User: The target is a bacterial protein containing a pyridine nucleotide-disulphide oxidoreductase dimerisation domain.

Target sequence: MRYDFIPTAVFTDPSIGTVGYSEAQAREEFGEVAVYRSAFRPLKHTLSGSTERALVKLVVDTASDRVVGLHIVGQDAGEIVQGFAVAIKAGATKAVFDSTIGIHPTLAEEIVTLRNPVASPASALDI

Starting 64-residue minibinder: MSRRRFRRVQRYARRLIDQIDDALERGDPPRVVRRLSRRIRRAYRRNGMYLHAMLIHNLFEDFD

Where is the site?

Expert: The binder's first and third helices lie against target strands carrying Val10, Ile16 and Val73, bordered by the charged Asp13, Glu23 and Arg53. Nothing here comes from an assay: structures and binding effects alike are computed.

User: Binder Leu51 touches target Thr8 and Val10, Glu61 hydrogen-bonds to target residues Ser22 through Ala24, and Asp62 pairs with target Lys57 beside Glu23. How would binding shift with Leu51→Lys + Glu61→Asn + Asp62→Ala?

Expert: It would probably strengthen, making this the baseline. Lys51 adds hydrogen bonds to target Thr8 and the Ala9 backbone, while Asn61 keeps the Ser22 bond. Ala62 gives up the salt bridge but removes a like charge near Glu23. Both new bonds and reduced repulsion may contribute.

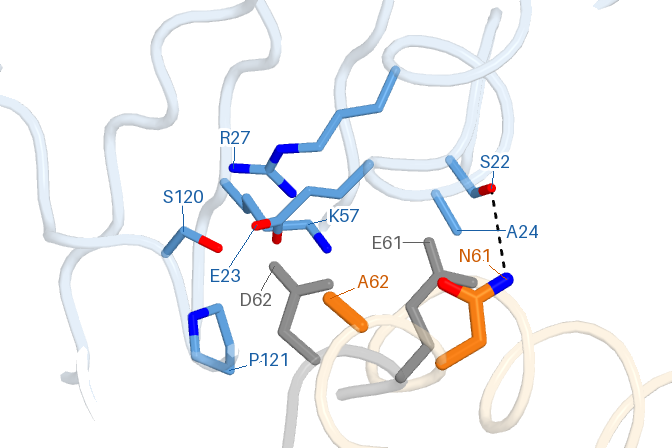
Asp62→Ala and Glu61→Asn near target Ser22, Glu23 and Lys57, with old side chains gray, new ones orange and target residues blue. In every panel, a dashed line is a polar contact in that particular model; the text goes by what most predictions agree on, which may be fewer bonds.

User: Binder Asp21 touches target Ala39, and His52 contacts target Val10 and Thr12. Does Asp21→Phe + His52→Asn make a weaker binder?

Expert: No, a stronger one is predicted, and it becomes the baseline. Phe21 nestles against target Ala39, Arg53, Ala54, Leu55 and Val73, while Asn52 preserves a hydrogen bond to Thr12. Covering that largely nonpolar patch plausibly helps, though neither replacement appears alone.

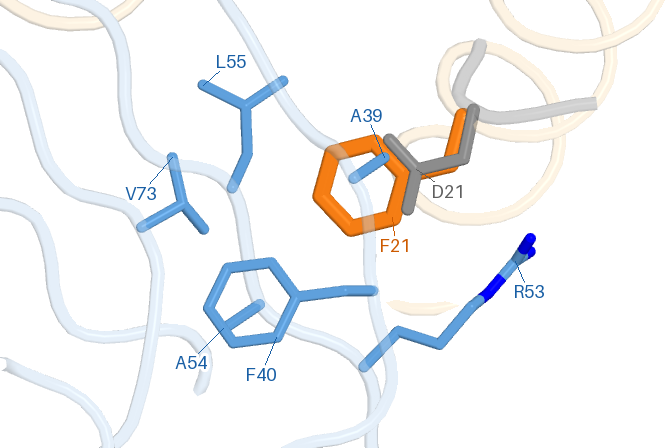
Asp21→Phe beside target Ala39, Arg53, Leu55 and Val73.

User: Binder Lys51 bonds to target Thr8 and Ala9, and binder Leu55 rests on target Ala9, Val10 and Ile16. Should Lys51→Leu + Leu55→Phe keep, gain or lose binding?

Expert: It is likely to lose a great deal. Phe55 reaches additional target residues, Thr8 and Thr18, but Leu51 touches only Val10. The broader packing apparently cannot make up for lysine's hydrogen bonds, or the ring fits poorly.

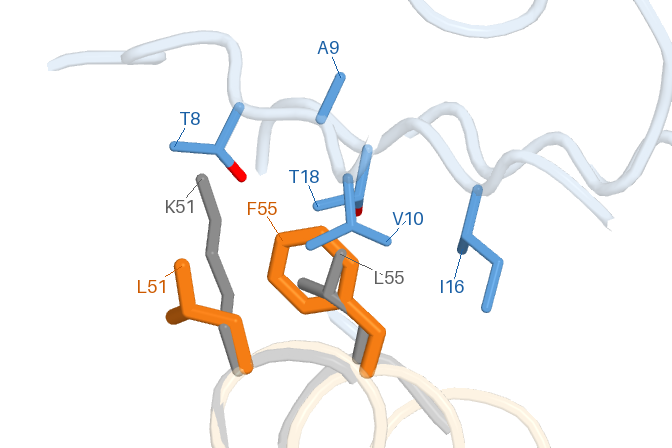
Leu55→Phe and Lys51→Leu near target Thr8, Val10 and Ile16.

User: Binder Asn52 bonds to target Thr12, near the nonpolar contacts of binder Leu55. Is Asn52→Ser + Leu55→Lys favourable?

Expert: No, it is predicted to be strongly unfavourable. Ser52 loses that bond, and the binder shifts position. Lys55 bonds to target Thr8, but placing a charge by Val10 and Ile16 is probably costly.

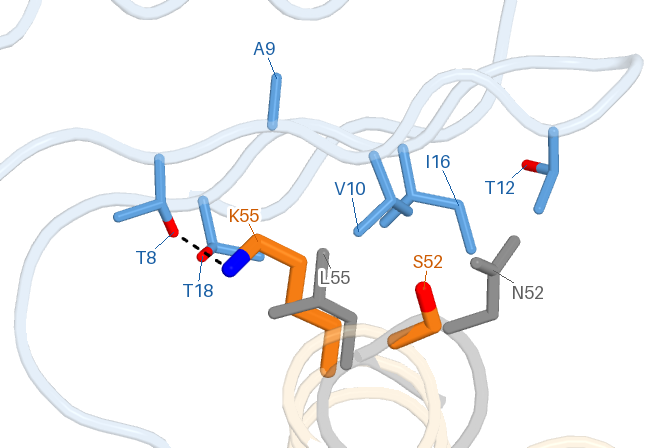
Leu55→Lys and Asn52→Ser near target Thr8, Val10, Thr12 and Ile16.

User: Binder Pro30 touches target Pro121 and Asp126, while Asn52 and Asn61 bond to target Thr12 and Ser22, respectively. Tell me whether Pro30→Leu + Asn52→Glu + Asn61→Arg binds better or worse than the baseline.

Expert: Far worse, as modelled. Leu30 only grazes target Arg37, Glu52 touches Val10 and Thr12, and Arg61 rests on Ala24. Losing both hydrogen bonds and the proline's packing may explain the drop.

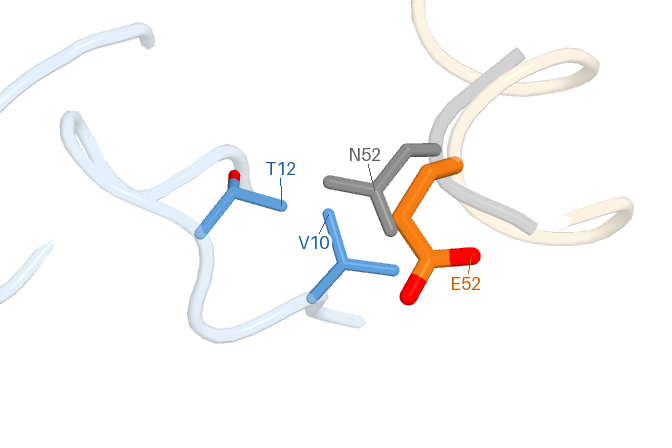
Asn52→Glu beside target Val10 and Thr12.

User: Binder Asn58 skims target Ser22, Lys57 and His71, and Asn52 has its Thr12 bond. Is Asn52→Val + Asn58→Trp harmful or helpful?

Expert: Harmful, the prediction suggests. Trp58 lies against target Thr18, Ser22 and His71, but valine's side chain cannot hydrogen-bond to Thr12. That loss may outweigh the added packing.

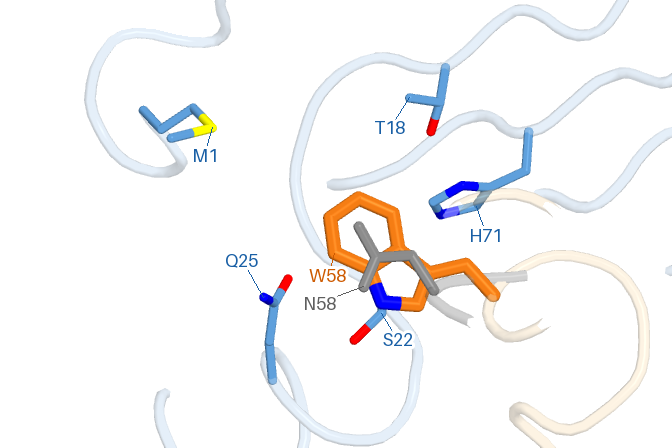
Asn58→Trp near target Thr18, Ser22 and His71.

User: Binder Gln10 touches target Thr12 and bonds to the Asp13 backbone. How would binding shift with Gln10→Ser?

Expert: It would likely weaken. Serine keeps the backbone bond but no longer reaches Thr12, suggesting that glutamine's length matters.

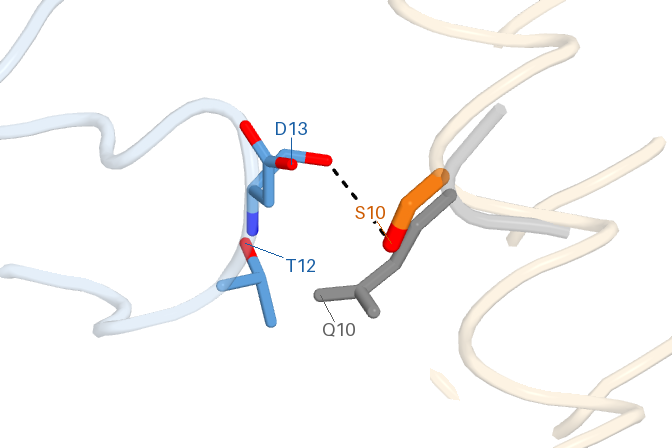
Gln10→Ser beside target Thr12 and Asp13.

User: Binder Lys51 bonds to target Thr8 and Ala9, and Asn61 to target Ser22. Does Lys51→Ser + Asn61→Gln weaken binding?

Expert: Yes, much weaker binding is expected. Ser51 merely brushes target Val10, and Gln61 trades Ser22 for the Ala24 backbone. Serine seems too short to supply lysine's contacts, though either replacement could contribute.

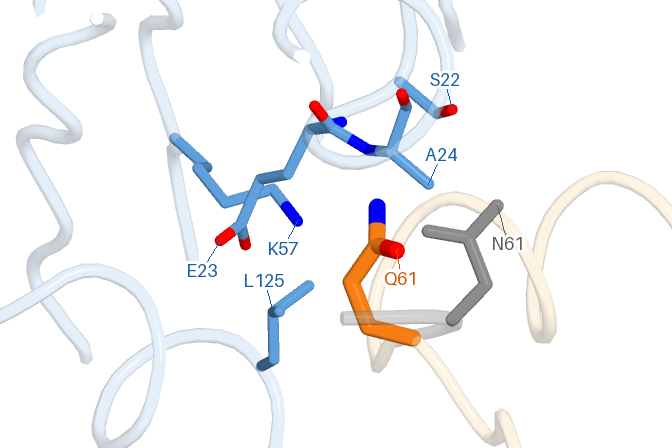
Asn61→Gln near target Ser22, Glu23 and Ala24.

User: Binder Gln10 and Lys51 bond to the target backbone at Asp13 and Ala9. Is Gln10→Met + Lys51→Leu expected to keep, gain or lose binding?

Expert: It is likely to lose heavily. Met10 still touches target Thr12 and Asp13, and Leu51 touches Thr8 and Val10, but their hydrogen bonds vanish. Nonpolar contact alone appears insufficient here.

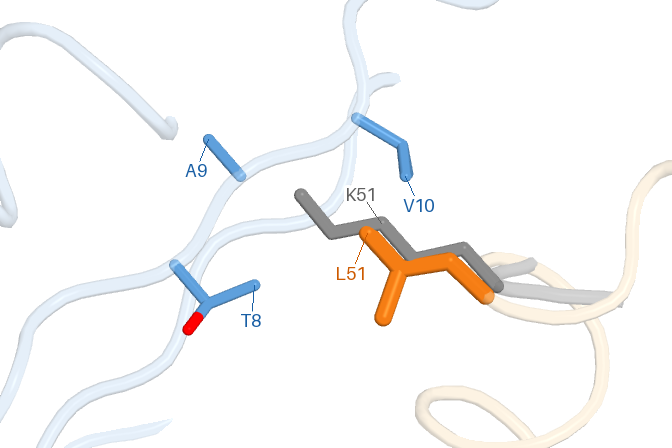
Lys51→Leu beside target Thr8, Ala9 and Val10.

User: The backbone of binder Asp18 hydrogen-bonds to target Arg53. Is Asp18→Glu a favourable replacement?

Expert: Yes, it is predicted to be favourable, and this design becomes the baseline. Glu18 keeps that bond, adding a salt bridge with Arg53 and a hydrogen bond to its backbone. The extra methylene probably brings the same charge within reach.

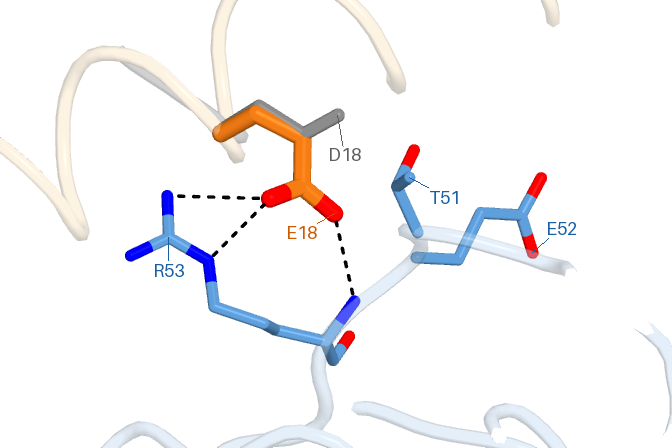
Asp18→Glu near target Thr51, Glu52 and Arg53.

User: Binder Glu25 pairs with target Arg53, Pro29 grazes target Leu125 and Asp126, and Pro30 contacts target Pro121, Ala124 and Asp126. Tell me whether Glu25→Trp + Pro29→Val + Pro30→Val binds better or worse.

Expert: Far worse, by prediction. The binder cannot be placed reliably, so there are no new contacts to interpret. Removing a charge partner and two prolines might disturb both docking and the turn into the second helix.

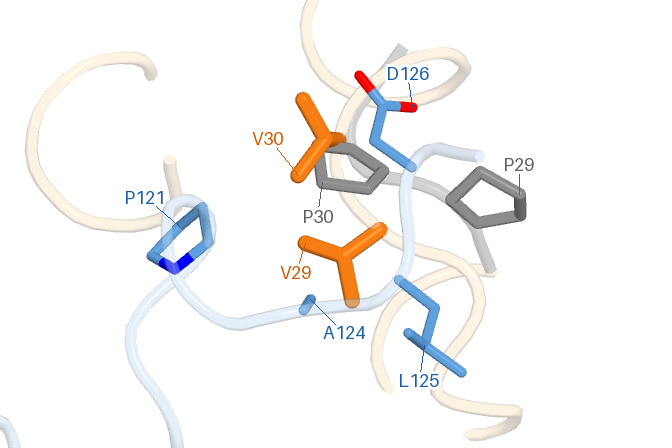
Pro30→Val and Pro29→Val, overlaid on the baseline pose, near target Pro121, Leu125 and Asp126.

User: Binder Asp22 forms a salt bridge with target Arg53, while Asn61 now only brushes target Ser22 and Ala24. Is Asp22→Pro + Asn61→Glu harmful or helpful?

Expert: Apparently harmful, as computed. Glu61 bonds to Ser22 and the Ala24 backbone, but Pro22 loses the salt bridge, and binder Glu18's backbone bond to Arg53 disappears. Proline may also distort the first helix.

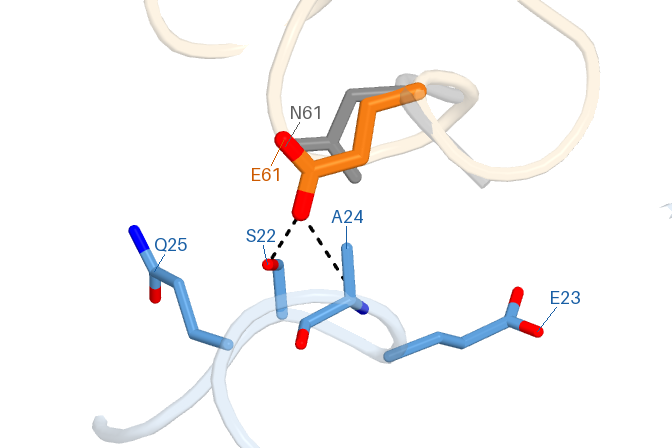
Asn61→Glu near target Ser22 and Ala24.

User: Binder Leu55 covers target Ala9, Val10 and Ile16, and Ala62 touches target Glu23 and Pro121. How would binding shift with Leu55→Asp + Ala62→Asp?

Expert: It would likely weaken. Asp55 retains only Ile16, while Asp62 regains the bridge to target Lys57 but sits near Glu23. Lost nonpolar packing and renewed repulsion are both plausible causes.

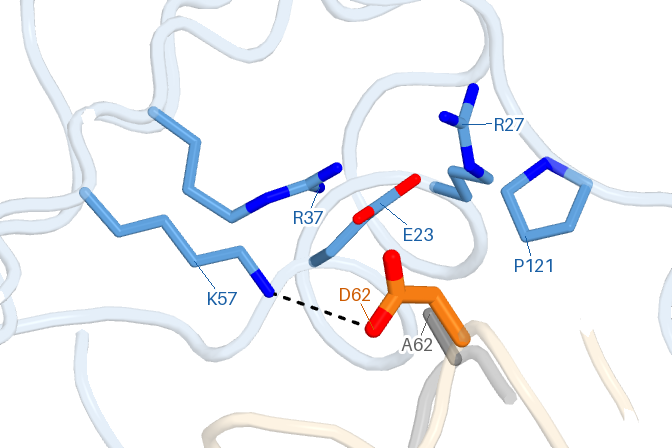
Ala62→Asp near target Glu23, Lys57 and Pro121.

User: Binder Gln10 still contacts target Thr12 and Asp13. Does Gln10→His make a weaker binder?

Expert: Yes, a far weaker one is predicted. His10 touches only Thr12, the Asp13 backbone bond is gone, and the binder moves. The rigid ring probably cannot position a hydrogen-bonding group as glutamine does.

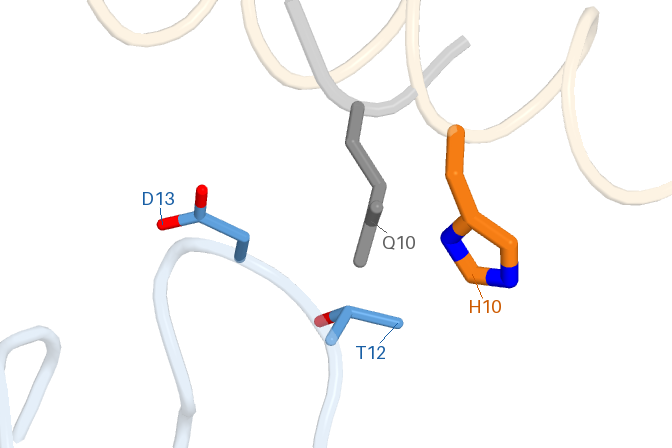
Gln10→His beside target Thr12 and Asp13.

User: Binder Ala13 hardly reaches target Pro14. Should Ala13→Lys keep, gain or lose binding?

Expert: It is likely to lose a lot. Lys13 bonds to target Thr12 and the Pro14 backbone, but binder Phe6 loses Thr12 and Gln10 loses target Asp13. The long side chain seems to displace its neighbours.

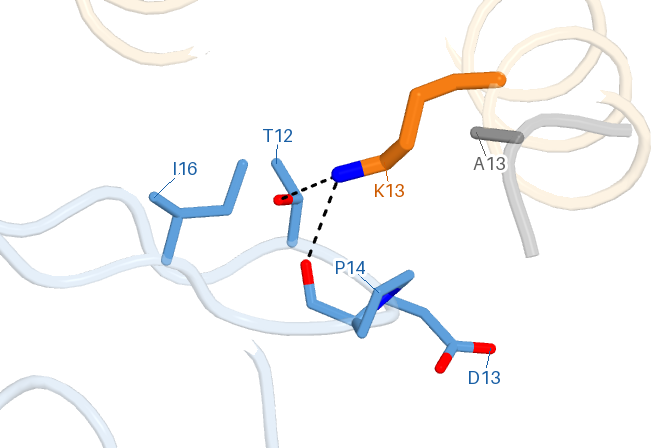
Ala13→Lys near target Thr12, Asp13 and Pro14.

User: Binder Leu55 sits against target Ala9, Val10 and Ile16. Is Leu55→Ser favourable?

Expert: No, it is expected to be very unfavourable. Ser55 touches only Ile16, and binder Lys51 loses its bond to target Thr8. Leucine probably both covers this patch and steadies nearby contacts. The contacts do not clearly explain why the aspartate-containing design suffers less.

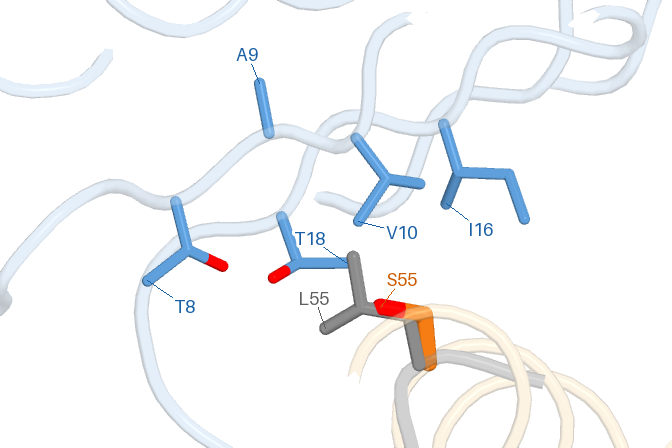
Leu55→Ser near target Ala9, Val10 and Ile16.

User: Which design comes out best overall?

Expert: The one carrying Asp18→Glu + Asp21→Phe + Leu51→Lys + His52→Asn + Glu61→Asn + Asp62→Ala. It is predicted to bind far better than the start, with a confidently modelled interface.

Final sequence: MSRRRFRRVQRYARRLIEQIFDALERGDPPRVVRRLSRRIRRAYRRNGMYKNAMLIHNLFNAFD

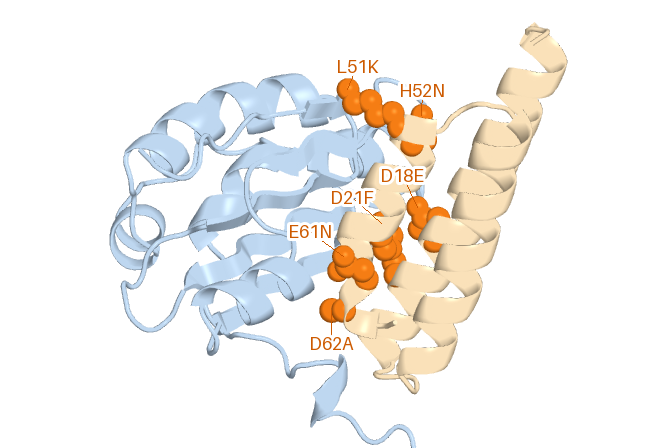
The final complex, with the target pale blue, the binder pale orange and side chains that differ from the start as orange spheres.

User: What does this target want from a binder?

Expert: On the binder's first helix, the predictions favour a long, flexible amide at position 10 for target Thr12 and Asp13, a small residue at 13, and glutamate at 18 for target Arg53. On the third helix, they favour leucine at 55 over target Val10 and Ile16. Single replacements support each of these.

Combined replacements suggest an aromatic ring at binder position 21, lysine at 51 for target Thr8 and Ala9, asparagine at 52 for Thr12, and a small neutral residue at 62 beside target Glu23. They also favour keeping binder Pro30 and the acids at 22 and 25.

The predictions argue against charge at binder position 55, proline within the first helix, and extra contact gained at the expense of existing hydrogen bonds.